# A nanobody against a tetratricopeptide repeat protein

Our target is a tetratricopeptide repeat protein from a Gammaproteobacteria bacterium: MANINSLTRMLERGQDSALLRFGLACAYLKEKPQDYQASLIQHLEQCLHLDPNYTAAYTMLAKAQIDQEAVSDAKRTLTAGIARASAQKDLQAEKTMAVFLKRISH

Our starting nanobody, numbered sequentially along its chain: EVQLVESGGGLVQPGGSLRLSCAASDYISSFAILGWYRQAPGKGREFVAAINDRDDTLYADSVKGRFTISRDNSKNTVYLQMNSLRAEDTAVYYCAAFGFYASSPDYWGQGTQVTVSS

A model of the two together, with the target as the first chain:
């Protein structure tokens, strides 16, 4: 994906979409600017607001929430993601999230 | 290891069209994002277009309305239809594939030359 600055300019010019938000999240994870975790979470939350069926975003968001000690938020995120993956018959995403949810529920 | 091979580049007049193809050695449905990038002589690589596994698309401002990214999962191929070509579109065009996870490797093709000249 393009870097944070390029994608932010697209956002500022009115290209707000789930794909752009997911791309921004990926860019924050790669570049890891200081205090990036809040921006990462914000973009993933907006990604899922624009497209609740964006299955790839649920796992990434839950991991970011766990890293910020927001375990209750991560459980809700994974539960919602599992339901969406199941409805879309995305078995790989469903299994991945179910394993993650089980791990953090010990 | 995934291999990506671009084709369809060439010499074209301003206002002309080209269609680039990128063939993958593995299922393209296994990637979260497929994209096209370009690099002109003496410049950095720049983003052109992306498509995700849900067929949502994203375009750089400089190509929006002129270029169309698409994919055909049955042929393991991603395409870039380039219309209304301009001299500033002259570059080596690269296909790229990005996985679903931050730890997934990024894959890049070798590139195909597009030259827009009178």
């Amino acid at each position: 994906m393009a870097n944070i600055n390029s994608l932010t300019r697209m956002l500022e010019r009115g290209q707000d979409s789930a794909l752009l938000r997911f791309g921004l999240a990926c860019a924050y994870l790669k570049e890891k600017p200081q205090d990036y975790q809040a921006s990462l979470i914000q973009h993933l939350e907006q990604c899922l607001h624009l497209d609740p069926n964006y299955t790839a975003a649920y796992t990434m968001l839950a991991k970011a929430q766990i890293d910020q000690e927001a375990v209750s938020d991560a459980k809700r995120t994974l539960t919602a993601g599992i339901a969406r993956a199941s409805a879309q018959k995305d078995l790989q995403a469903e299994k991945t999230m179910a394993v993650f949810l089980k791990r953090i529920s010990h | 290891e995934v291999q990506l091979v671009e084709s369809g580049g060439g010499l074209v007049q301003p206002g002309g069209s080209l269609r680039l193809s990128c063939a993958a050695s593995d299922y393209i449905s296994s990637f979260a994002i497929l994209g096209w990038y370009r690099q002109a002589p003496g410049k950095g690589r720049e983003f052109v277009a992306a498509i995700n596994d849900r067929d949502d698309t994203l375009y750089a401002d400089s190509v929006k309305g002129r270029f169309t990214i698409s994919r055909d999962n049955s042929k393991n191929t991603v395409y870039l239809q380039m219309n209304s070509l301009r001299a500033e579109d002259t570059a080596v065009y690269y296909c790229a594939a990005f996985g679903f996870y931050a730890s997934s490797p990024d894959y890049w093709g070798q590139g195909t030359q597009v030259t827009v000249s009178s």

Every structure and binding outcome here is predicted by computer, not measured.

## CDR2 and CDR3 around target Leu19 and Ala56

Engineered into the starting design, our first parent, N52Y and F100L greatly loosen predicted binding. In CDR2, binder Asn52 rests on target Leu19 and hydrogen-bonds to target Tyr54; in CDR3, binder Phe100 covers target Ala56. A tyrosine may crowd the asparagine's site, but the mutant has no reliable pose to check.

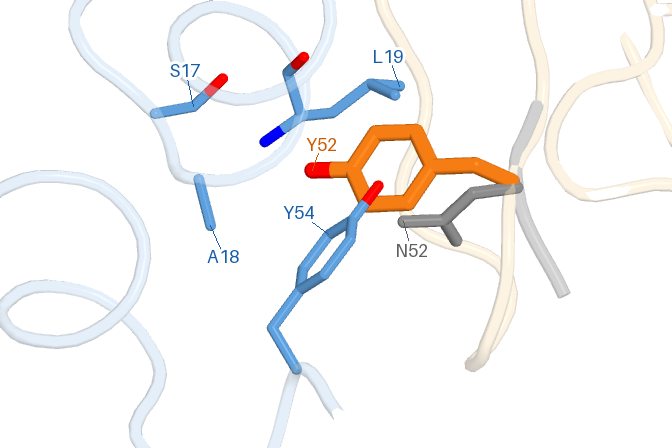
N52Y overlaid on the parent's pose near target Leu19 and Tyr54, with the old side chain gray, the new one orange and target residues blue. Only one of the repeated predictions is pictured each time, with dashes for its possible hydrogen bonds; only those that persist from model to model count as bonds in the text.

Next, L58V with F100S in the binder weakens predicted binding sharply. CDR2's Leu58 lies against target Met10, Gln15, Leu19 and Leu20. Both mutations remove nonpolar surface, which may be why no convincing complex forms.

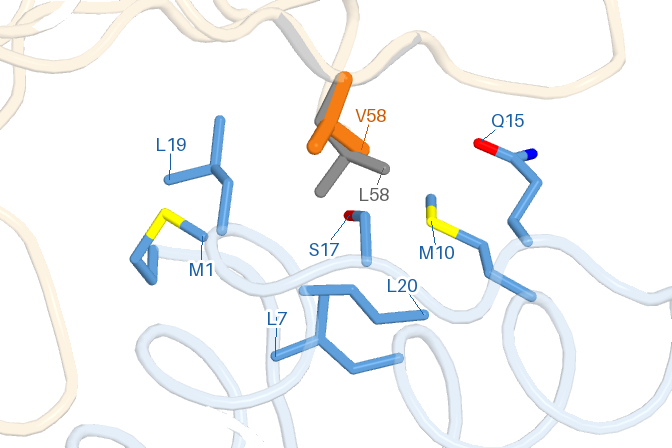
L58V overlaid on the parent's pose near target Met10, Leu19 and Leu20.

Against the target, the D56N, L58V, Y101F form is predicted to perform far worse than the parent. Binder Asp56 sits near target Asp51, so neutralizing it should ease repulsion, and binder Tyr101 only grazes the target. With no dependable pose, we can only suspect the recurring valine.

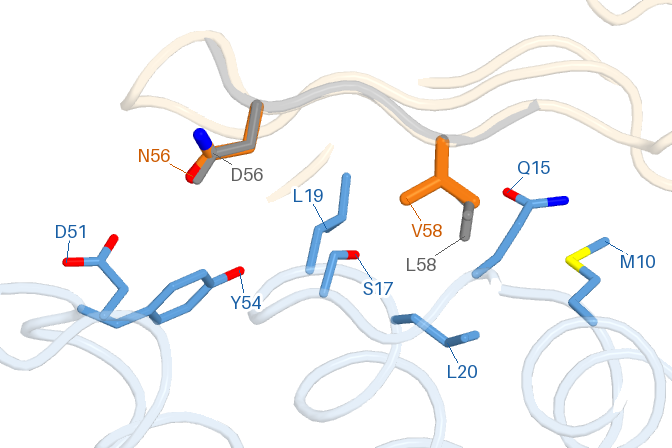
L58V and D56N overlaid on the parent's pose near target Leu19, Leu20 and Asp51.

The N52R, D106P mutant's predicted engagement likely fades a great deal. Arginine is long for the spot beside target Leu19, and proline in CDR3 cannot keep binder Asp106's salt bridge to target Lys30. The pose is too uncertain to separate these effects.

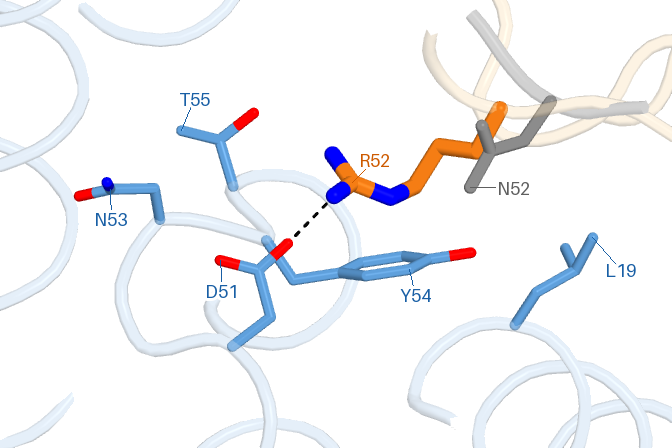
N52R near target Leu19, Asp51 and Tyr54.

For the N52Y, D56V, Y101L mutant, computed affinity declines steeply, again without a trustworthy pose. Removing the binder's charge at 56 does not rescue a tyrosine at 52. We keep the starting design.

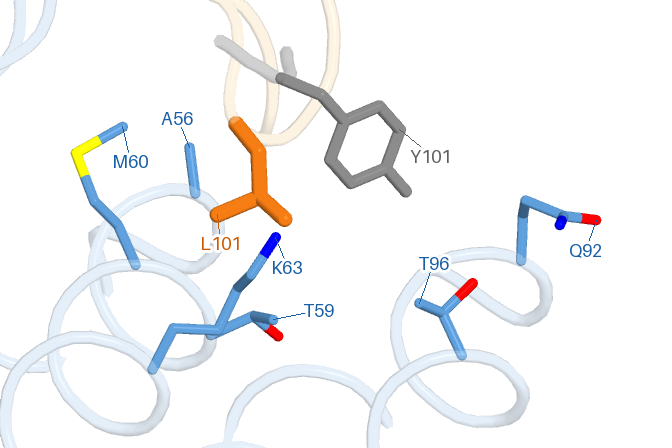
Y101L near target Met60, Gln92 and Thr96.

## CDR3 and the target's helices

Relative to the parent, A102W with D106Y seems to favor complex formation in the model. Binder Ala102 hardly reaches the target, whereas tryptophan spreads across target Met1, Leu19, Gly23 and Cys26. That burial plausibly outweighs losing the salt bridge to target Lys30, since binder Tyr106 makes no lasting contact. This mutant becomes the parent.

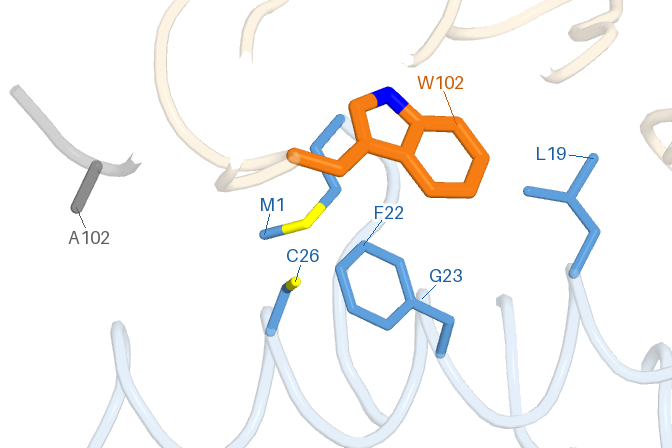
A102W near target Met1, Leu19, Gly23 and Cys26, with the old binder overlaid on the new pose.

Introduced together, I33M, I51F and S103I loosen predicted binding. In CDR1, Met33 keeps target Leu19 and Phe22 and adds Gly23, while the other new side chains offer little contact. But the pose shifts: framework Tyr37 loses target Met1, and binder Asp53 approaches the like-charged target Asp90. Either could be costly.

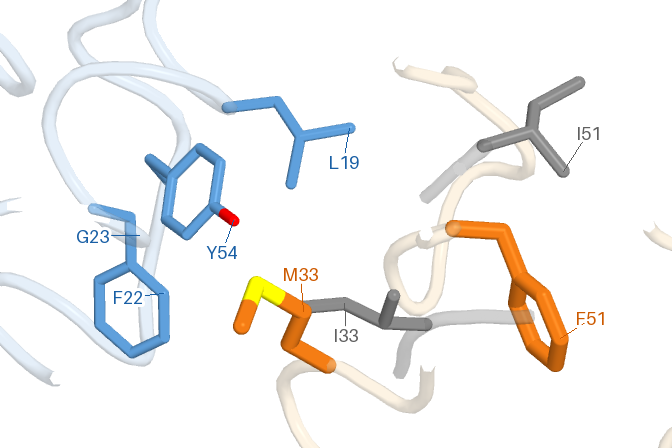
I33M and I51F near target Leu19, Phe22 and Gly23.

F100R with Y101W in the binder leaves predicted binding about as it is. Arginine gives up the phenylalanine's packing on target Ala56 and Thr59 without finding a charged partner, and tryptophan rests on target Met60 as tyrosine did. The parent stays.

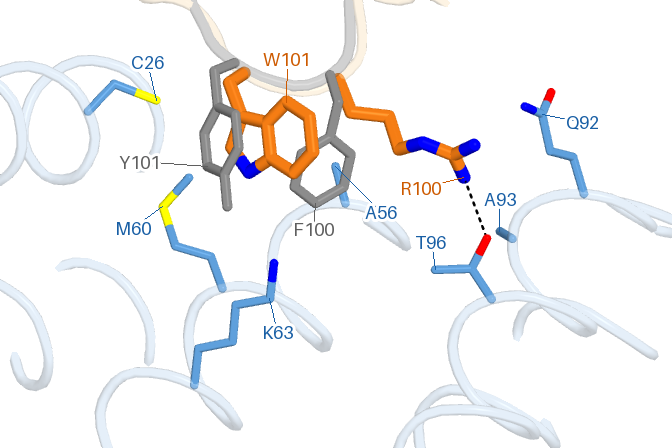
F100R and Y101W near target Ala56, Met60 and Ala93.

Now the F100R, Y101W, S104E form is predicted to perform better than the parent. The pose shifts, binder Arg100 forms a salt bridge with target Asp90, and binder Trp101 settles on target Thr59, Ala93 and Thr96. Only S104E separates this mutant from the previous one, yet the glutamate has no stable contact, so its effect may be indirect. We carry all three forward.

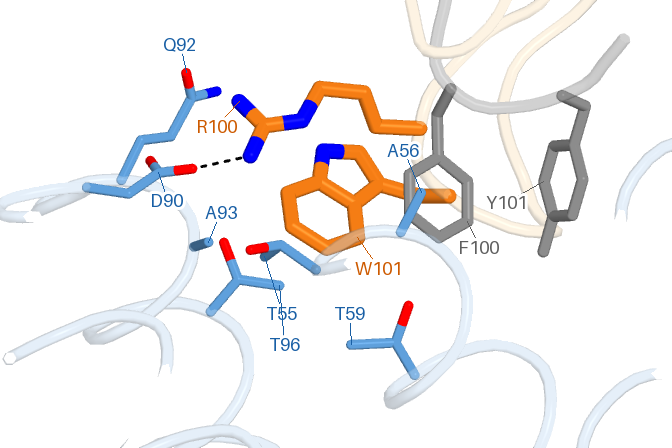
F100R and Y101W near target Thr59, Asp90, Ala93 and Thr96.

## Around target Met1 and the neighboring leucines

The T57R, F98V, Y106F mutant's predicted engagement likely fades. Binder Arg57 only brushes target Leu19, as threonine did. In CDR3, valine loses Phe98's hold on target Met1, and although binder Phe106 now reaches that methionine, it may be a poor substitute.

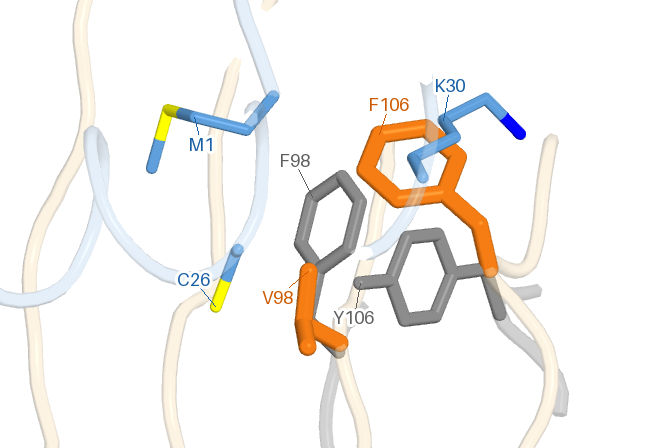
Y106F and F98V near target Met1, Cys26 and Lys30.

For the L58I, F98W, W102N mutant, computed affinity improves greatly. Binder Trp98 keeps target Met1, now joined by binder Ile58 and framework Phe47, while framework Asp61 gains a salt bridge to target Arg9. Binder Trp102, which had moved onto target Thr59, Lys63 and Phe100, becomes an asparagine with almost no contact. Better enclosure of the methionine may explain the gain, though no mutation is tested alone. This is our new parent.

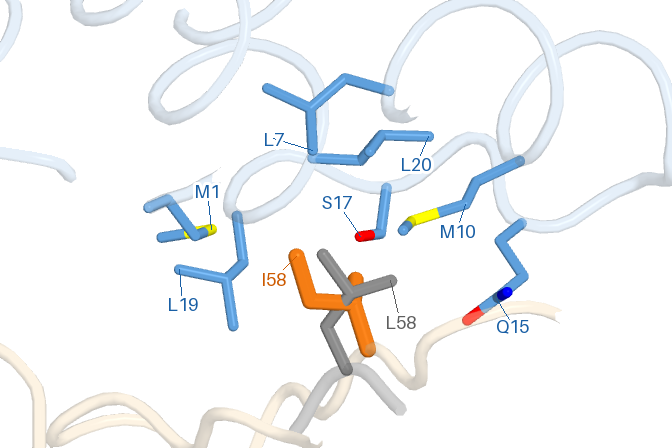
L58I near target Met1, Met10, Leu19 and Leu20.

Relative to that parent, I58V, R100K and S103F seem to strongly disfavor the modelled complex. Binder Val58 keeps the target's leucines but loses Met1, as do binder Ile33 and Tyr37. Lysine, though still positive, drops the salt bridge to target Asp90. The broader packing of binder Phe103 around target Cys26 apparently cannot compensate.

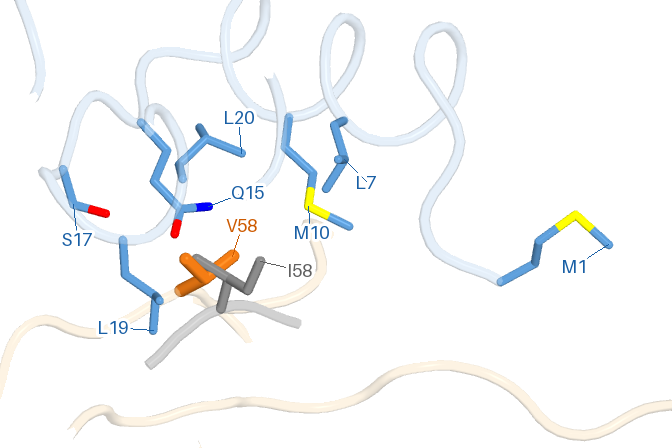
I58V near target Met1, Leu19 and Leu20.

## From target Gln15 across to Asp90

Built into the same parent, N52D and Y59A greatly loosen predicted binding. Binder Asp52 actually gains a hydrogen bond to target Tyr54, though partly burying a charge beside target Leu19 may cost more. Binder Ala59 loses the backbone hydrogen bond to target Gln15, which suggests the ring had helped position that backbone.

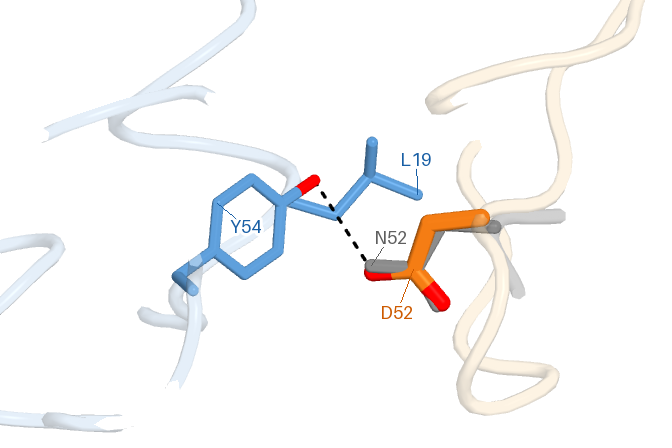
N52D near target Leu19 and Tyr54.

N52F, R100M and S103Y in the binder weaken predicted binding severely, leaving no credible pose. Methionine cannot form a salt bridge with target Asp90, and rings replace the compact side chains touching target Leu19 and Cys26. Any of these could contribute.

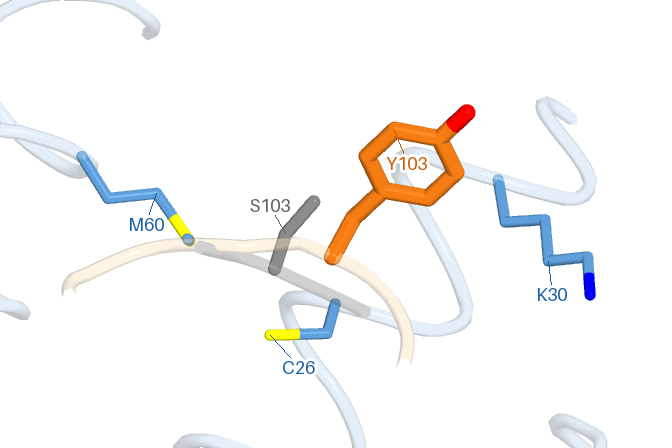
S103Y overlaid on the parent's pose near target Cys26, Lys30 and Met60.

Against the target, the I58L, Y59F, N102A form is predicted to perform better than the parent. Restored binder Leu58 trades target Met1 for Met10 and Gln15 while keeping both leucines. Binder Phe59 retains the backbone hydrogen bond, so the hydroxyl looks dispensable, and binder Ala102 only skims target Phe22. Binder Arg54 also regains a hydrogen bond to target Gln88. The gain may be shared, and we adopt all three mutations.

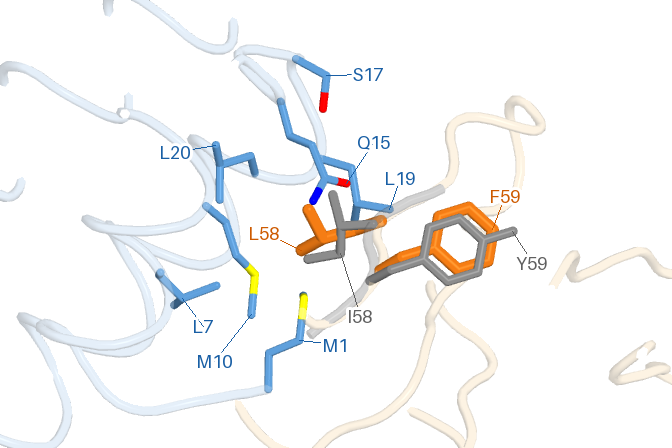
I58L and Y59F near target Met10, Gln15, Leu19 and Leu20.

The L58Q, R100N, W101H mutant's predicted engagement likely fades drastically, and its pose is unresolved. Glutamine brings polarity to a largely greasy patch, and asparagine lacks arginine's charge for target Asp90. Histidine is probably too small to replace binder Trp101 across target Thr55, Ala56, Thr59, Ala93 and Thr96.

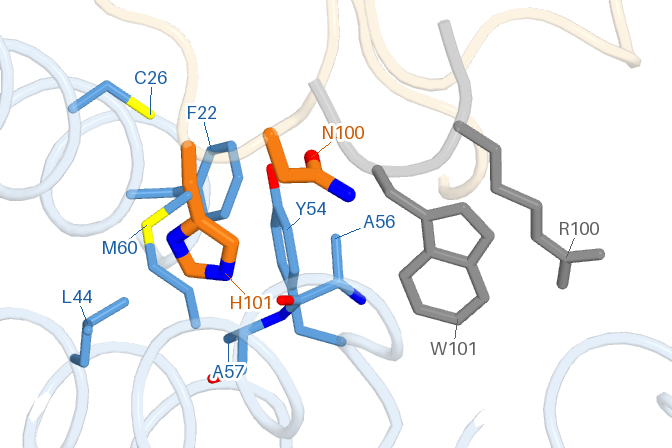
W101H and R100N overlaid on the parent's pose near target Phe22, Ala56 and Met60.

## What this target wants

The best design is the I58L, Y59F, N102A mutant, predicted to bind far better than the start. With positions 58 and 102 back to their original residues, its net mutations are Y59F, F98W, F100R, Y101W, S104E and D106Y.

Its sequence: EVQLVESGGGLVQPGGSLRLSCAASDYISSFAILGWYRQAPGKGREFVAAINDRDDTLFADSVKGRFTISRDNSKNTVYLQMNSLRAEDTAVYYCAAWGRWASEPYYWGQGTQVTVSS

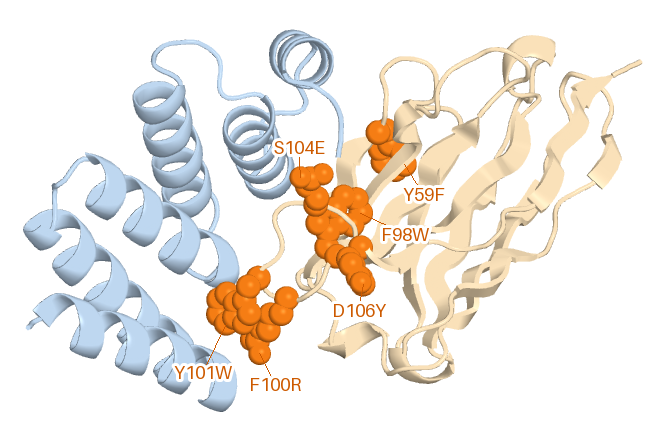
The final complex, with the target pale blue, the binder pale orange and side chains that differ from the start as orange spheres.

The predictions favor nonpolar cover for target Met1, Met10, Leu19 and Leu20. That comes from leucine or isoleucine at binder position 58, supported by binder Ile33, Tyr37, Phe47 and Trp98. They also favor a ring at binder position 59, where the backbone bonds to target Gln15.

In CDR3, they favor Trp101 lying across the target's helices and Arg100 paired with target Asp90, a combination that helps once Glu104 is present. In the final model that glutamate pairs with target Lys30, while binder Arg54 and Asp61 pair with target Asp51 and Arg13. Binder position 102 can stay small.

As for what to avoid, the predictions disfavor replacing binder Asn52, putting valine or glutamine at 58, adding bulk at 103, and giving up Arg100 once its salt bridge forms. These mutations always come with others, so treat them as patterns rather than isolated causes.